Scientist: The target is a polymerase beta nucleotidyltransferase domain-containing protein from Methanosarcinales.

Target sequence: MISKNDKLLILKYAKKYKLTRVILFGSSSERTDANDIDIGVIGLAPESFFDFCWELYRDLSKPLDVIDLSKDCLFNKLVKRDGVVLYG

Starting nanobody, numbered sequentially: QVKLQESGGGLVQPGESLTLSCAVSVRGFIVNAMGWYRQAPGKQREMVASITRNGEPDYLDSVKGRFTVSRDNTKNTVKLQMNSLKPEDTAIYYCNAMLQDPYRVRNYWGQGTQVTVSS

This is the structural model for those sequences.
């Protein structure tokens, strides 16, 4: 679960980098005090990957774990199916 | 396997200094950024200082001018020089490292080191 401010920051940068979709996953959980925010992204240009992650790392209240969902593998399929769409 | 090892915490008087150090042991990943977060009792963890591979630092406003973050890329070590310590700096300080491969970025945490500034 993420704060309203962190969600707004993620949406801001999703628009800046013209992403197709952002999906929150790793709902880590029922456990509560997650130390990280986990997102999967679609449409992030490879050359922009570092800058996107770094800008969010600086601005978010928690460090961001990012997965590029463009690769077609079982894990990414499950994230797309079961995750919470934040953008797109 | 990724391992972060913190050191340097302790009990000090207001106005004194401490240096925190963290070594990151990793194979097969780029250590993109490293930094320090802190958590005081009953509060959320907050970023204190971070630094890129290129040496560009960023700081929590309340520590600017008092704390300095630095890194040694050959040893994958990050340090936090904490000067002019205040009681409100009392917290557990955690090392964090942002590791990158072509398809993902993940963050790893140390176990924490206690910094206590007596009031």
């Amino acid at each position: 679960m993420i704060s309203k401010n962190d969600k707004l920051l993620i949406l801001k940068y999703a628009k800046k980098y013209k992403l197709t979709r952002v999906i929150l996953f790793g709902s880590s959980s029922e456990r509560t005090d997650a130390n990280d925010i986990d997102i999967g992204v679609i449409g992030l240009a490879p050359e922009s990957f570092f800058d996107f992650c770094w800008e969010l790392y600086r601005d978010l209240s928690k460090p961001l774990d990012v997965i590029d969902l463009s690769k077609d593998c079982l894990f990414n399929k499950l994230v797309k199916r079961d995750g919470v769409v934040l953008y797109g | 396997q990724v391992k972060l090892q913190e050191s340097g915490g302790g009990l000090v008087q207001p106005g004194e200094s401490l240096t925190l150090s963290c070594a990151v042991s990793v194979r097969g990943f780029i250590v993109n950024a490293m930094g320090w977060y802190r958590q005081a009792p009953g509060k959320q963890r907050e970023m204190v200082a971070s630094i890129t591979r290129n040496g560009e630092p960023d700081y929590l406003d309340s520590v600017k001018g008092r704390f300095t973050v630095s890194r040694d890329n050959t040893k994958n070590t990050v340090k936090l020089q904490m000067n002019s310590l205040k009681p409100e700096d009392t917290a557990i300080y955690y090392c964090n490292a942002m590791l990158q491969d072509p398809y993902r970025v993940r963050n790893y945490w140390g176990q924490g080191t206690q910094v206590t500034v007596s009031s």

Colleague: All structures and binding effects here are computed; none of these binders has been made or measured.

Scientist: What does N107E do to the nanobody?

Colleague: Predicted affinity falls. In CDR3, N107 lies against the target's Y57 and P63 and hydrogen-bonds to D65 and the L64 backbone. Glutamate leaves no reliable pose, probably because it cannot donate side-chain hydrogen bonds and brings negative charge near D65.

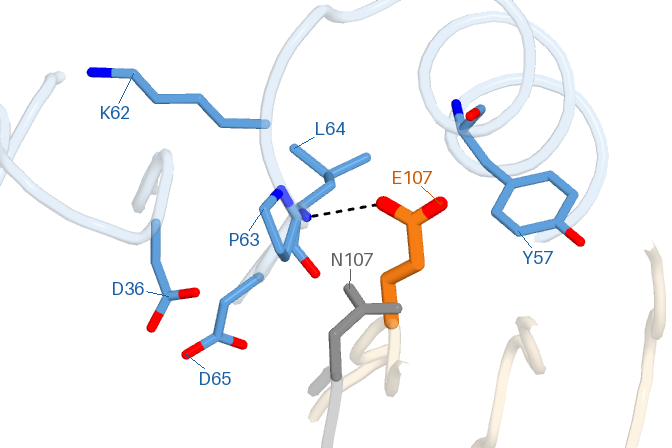
N107E near target Y57, P63, L64 and D65, with the old side chain gray, the new orange and the target blue. Here and below, any dashes link polar atoms that lie close in one sampled model; only those that persist from model to model count as bonds in the text.

Scientist: And I30V+A33V+V105A?

Colleague: Predicted affinity rises sharply, and this variant becomes the parent sequence. In CDR1, V30 meets target F50, where isoleucine had no stable contact, and V33 adds target Y57 to its W54 packing. In CDR3, A105 gives up target F49 but keeps C53 and the backbone pairing with V66. Binder N32 and Y37 gain hydrogen bonds to the F50 backbone and Y57, respectively. No mutation can be credited individually.

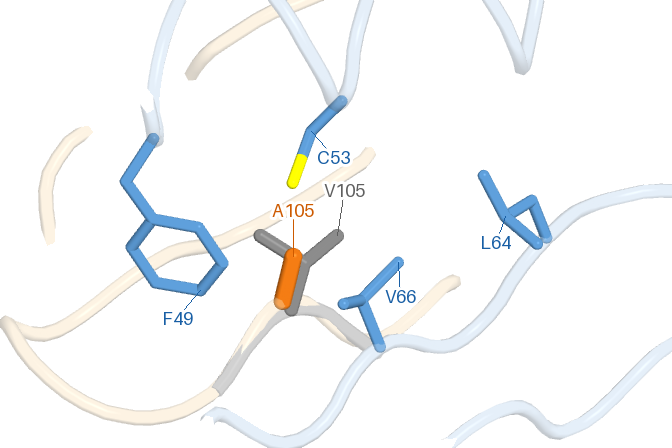
V105A beside target F49, C53, L64 and V66.

Scientist: What about N32S in CDR1?

Colleague: It brings a large fall in predicted affinity. N32 rests on target F50 and bonds to its backbone. With serine the complex is uncertain; the shorter side chain may be unable to do both jobs.

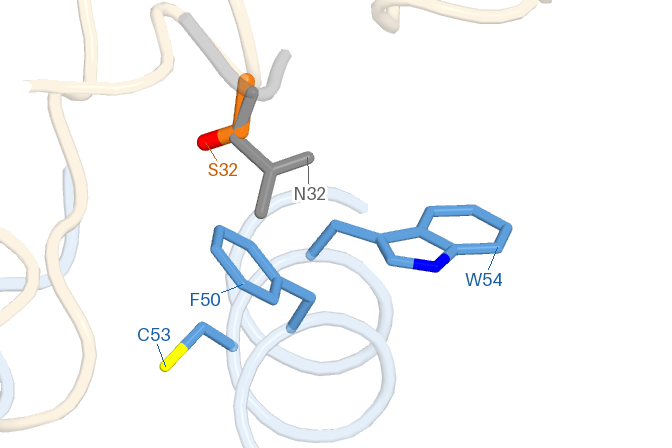
N32S beside target F50, C53 and W54.

Scientist: How does D101G+A105N+N107D fare in CDR3?

Colleague: Predicted affinity falls steeply, with no dependable pose. D101 only grazes target F49, but A105 sits against C53 and N107 bonds to D65. Crowding at 105 or charge repulsion at 107 could each contribute.

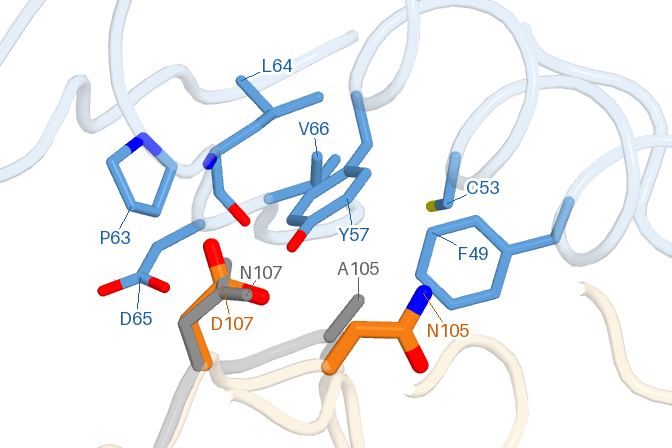
A105N+N107D laid onto the parent's pose, near target C53, L64, D65 and V66.

Scientist: And E56I+N96L+Q100F?

Colleague: Predicted affinity drops a long way, and the binder cannot be placed reliably. E56 in CDR2 hardly meets target W54, while in CDR3, N96 bonds to target Y57 and Q100 contacts F50 and C53. Leucine cannot supply N96's hydrogen bond, though the other mutations may matter too.

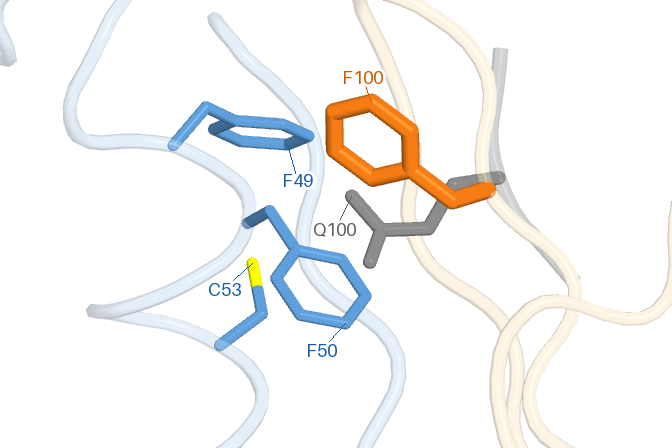
Q100F beside target F49, F50 and C53.

Scientist: What happens with N32L?

Colleague: A steep fall in predicted affinity follows, without a trustworthy pose. Leucine is near asparagine in size but cannot bond to the target's F50 backbone, which suggests that filling the space is insufficient.

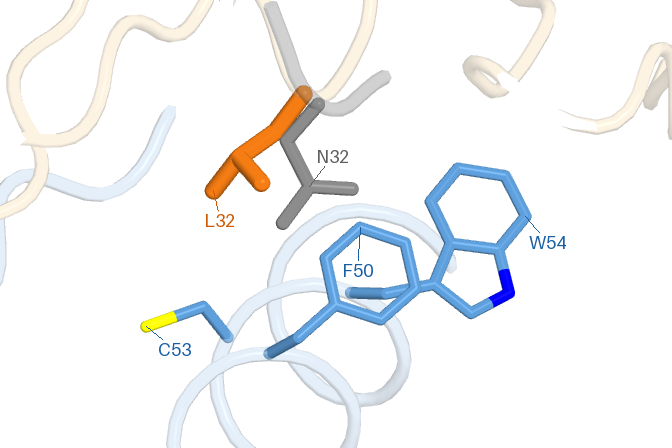
N32L beside target F50, C53 and W54.

Scientist: And Y103N in CDR3?

Colleague: Predicted affinity falls. The backbone pairing with target D68 survives, but the ring's packing on D68 and K71 disappears, as does binder N107's bond to the L64 backbone. The ring may help seat this stretch along the target's strand.

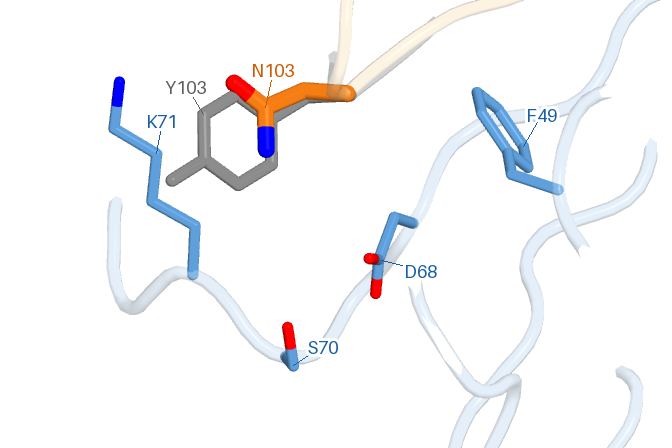
Y103N near target D68, S70 and K71.

Scientist: What does V33I do?

Colleague: Predicted affinity rises, so I33 joins the parent sequence. Like valine, it sits against W54 and Y57 on the target's helix, and its extra carbon plausibly fills that aromatic surface better. Binder E56 also gains a backbone hydrogen bond to target R58.

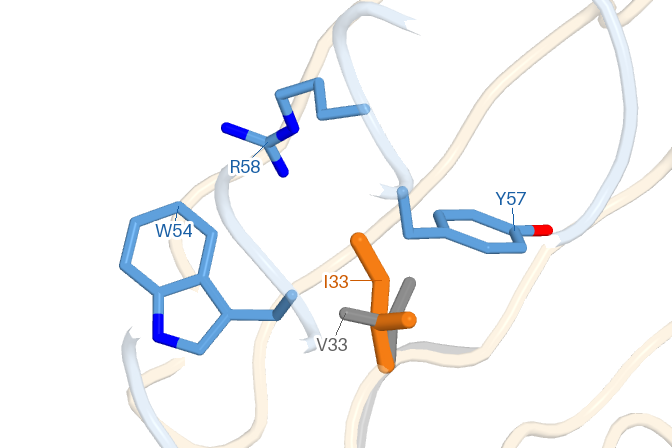
V33I beside target W54, Y57 and R58.

Scientist: How about D101Y?

Colleague: It raises predicted affinity and enters the parent sequence. Both residues merely brush target F49, so direct contact doesn't explain the gain. Elsewhere, binder M47 and N96 gain packing on target Y57, and N96 on P63, while the new E56 bond and Q100's contact with C53 go. The effect may be indirect.

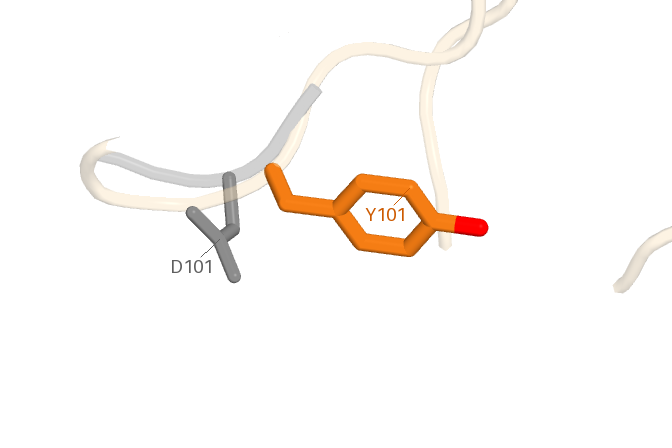
D101Y, with no target residue close enough to draw.

Scientist: And M98F+Q100L+R104Y, all in CDR3?

Colleague: Predicted affinity falls heavily. M98 touches target C53, Y57 and L64, whereas phenylalanine keeps only Y57. L100 adds target F49 to its F50 contact, and Y104 still meets I67. Binder V30 loses F50, and N32 its hydrogen bond. Flexible methionine may fit better than a rigid ring, but this variant doesn't isolate that.

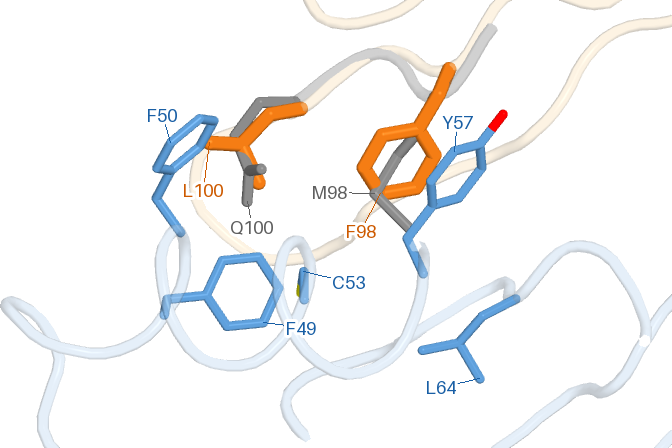
M98F+Q100L near target F49, F50, C53, Y57 and L64.

Scientist: What comes of R106H in CDR3?

Colleague: Predicted affinity holds about level, and the parent sequence keeps arginine. Histidine packs against and hydrogen-bonds to target D65, which arginine only skims. An added bond need not pay, perhaps because it replaces bonds to water.

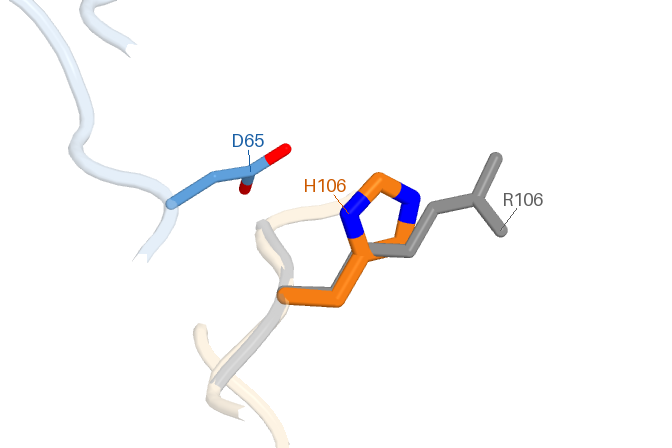
R106H beside target D65.

Scientist: And N32V+I33T+R53Y?

Colleague: The fall in predicted affinity is large. V32 still touches target F50 and W54 but lacks the backbone bond. T33 keeps target Y57 while losing W54 and R58, and in CDR2, Y53 meets F50 as arginine did. The CDR1 losses are plausible causes, though inseparable here.

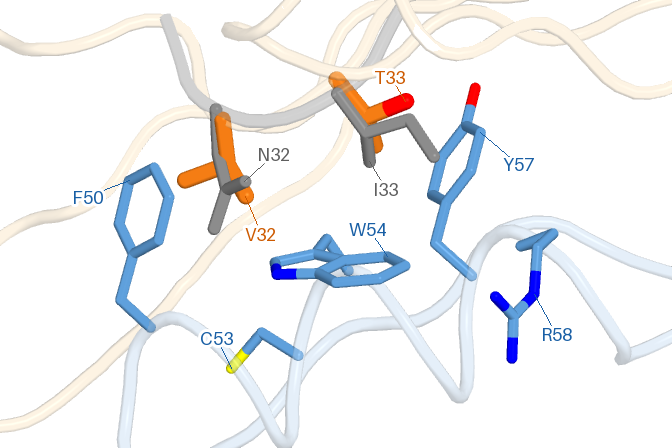
N32V+I33T near target F50, W54, Y57 and R58.

Scientist: What about N96V?

Colleague: Predicted affinity plunges, and no convincing pose emerges. N96 nestles against target Y57 and P63 and bonds to the tyrosine. Valine has no polar group, so this position probably needs more than hydrophobic packing.

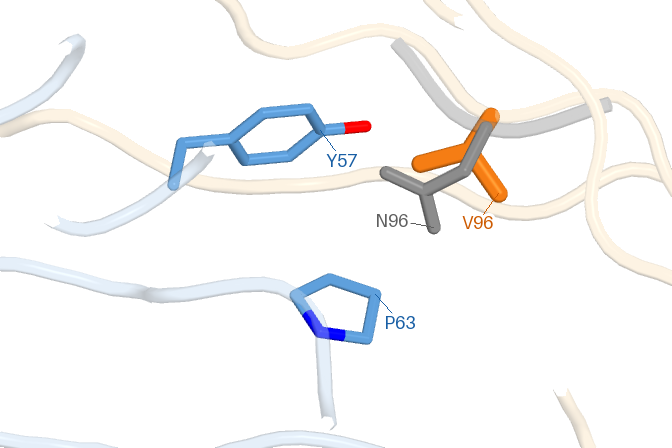
N96V beside target Y57 and P63.

Scientist: How does I33D+Q100I+A105M turn out?

Colleague: It lowers predicted affinity greatly. D33 bonds to target Y57 but loses R58 and places charge against aromatic rings. I100 stays on target F50, and M105 reaches beyond C53 to Y57, L64 and V66. Yet binder V30 and N32 both leave F50, so the new contacts may come at CDR1's expense.

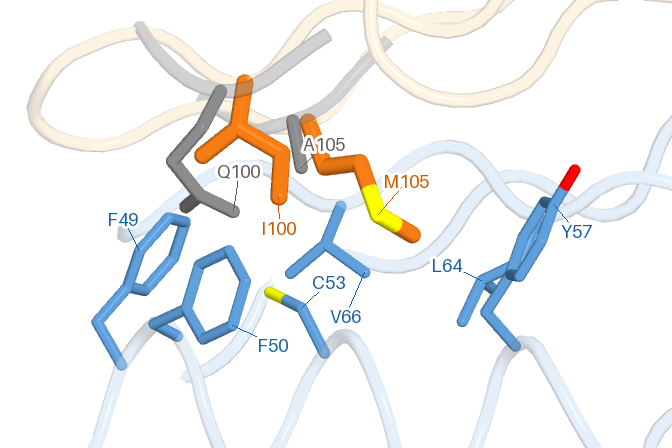
A105M+Q100I near target F50, C53, Y57, L64 and V66.

Scientist: And V30I+N32R+R106V?

Colleague: Again predicted affinity falls far. I30 has no stable hold on target F50, and R32 touches F50 but loses the backbone bond and W54. V106, like arginine, scarcely meets target D65. Binder R53 also leaves F50, so a weaker grip around that ring is a likely explanation.

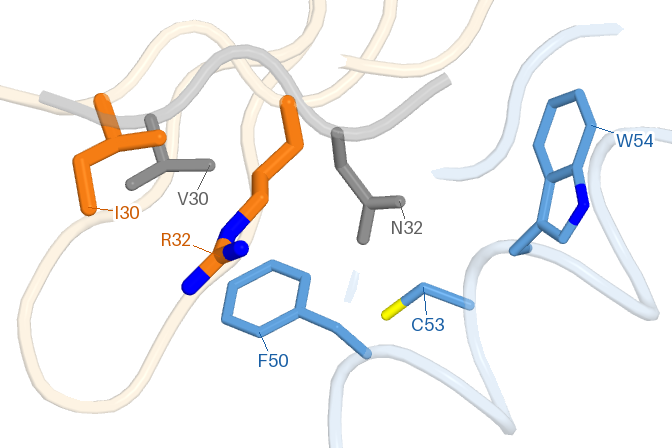
N32R+V30I beside target F50, C53 and W54.

Scientist: What does A105Q do?

Colleague: Predicted affinity falls sharply. Glutamine keeps target C53 and the V66 backbone pairing, and adds F49. However, binder V30 loses F50, and N32 loses W54 and its hydrogen bond. Methionine at 105 accompanied similar losses, suggesting that bulk here pushes CDR1 out of place.

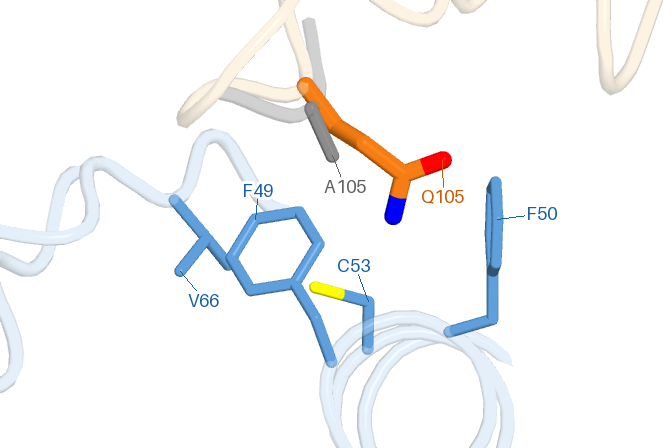
A105Q beside target F49, F50, C53 and V66.

Scientist: And N96M?

Colleague: Predicted affinity suffers a large fall. The pose shifts, with methionine on target W54 instead of Y57 and P63, and binder V30 and N32 lose their F50 packing and bond, respectively. As with leucine and valine, the missing hydrogen bond to Y57 may remove an anchor.

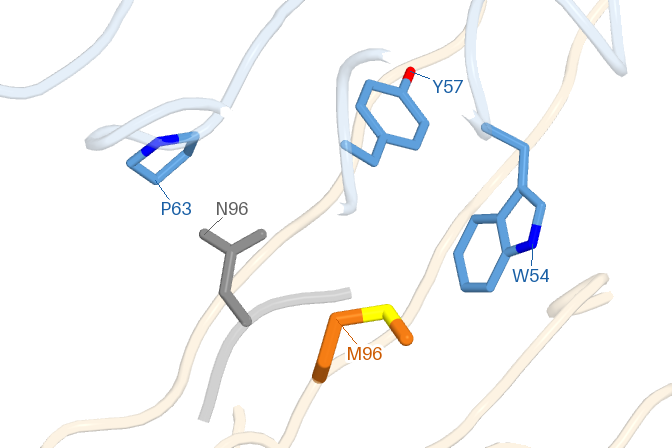
N96M near target W54, Y57 and P63.

Scientist: Which design is best overall?

Colleague: The one carrying I30V+A33I+D101Y+V105A. Its predicted affinity is far above the start's, and its modelled interface is confident.

Final sequence: QVKLQESGGGLVQPGESLTLSCAVSVRGFVVNIMGWYRQAPGKQREMVASITRNGEPDYLDSVKGRFTVSRDNTKNTVKLQMNSLKPEDTAIYYCNAMLQYPYRARNYWGQGTQVTVSS

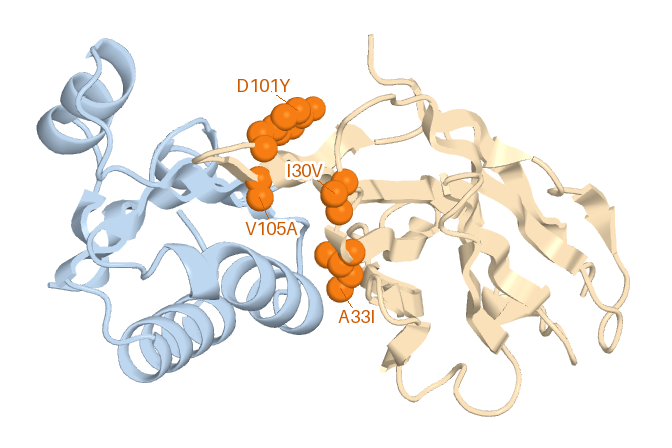
The final complex, with the target pale blue, the binder pale orange and side chains that differ from the start as orange spheres.

Scientist: What does this target want from a binder?

Colleague: The predictions favor covering its helical F50, W54 and Y57 with fitted hydrophobic side chains, notably binder V30 and I33, plus precise polar anchors: N32 for the F50 backbone and N96 for Y57, supported by framework Y37. Along the target's strand, they favor backbone pairing from binder 103 and 105 to D68 and V66, a ring at 103, a small residue at 105 and asparagine at 107 for L64 and D65. Tyrosine is preferred to aspartate at 101, for unclear reasons, while 106 tolerates histidine.

They disfavor replacing N32 or N96, putting negative charge at 107, and adding bulk at 105 that gains local contacts while loosening CDR1's hold on target F50.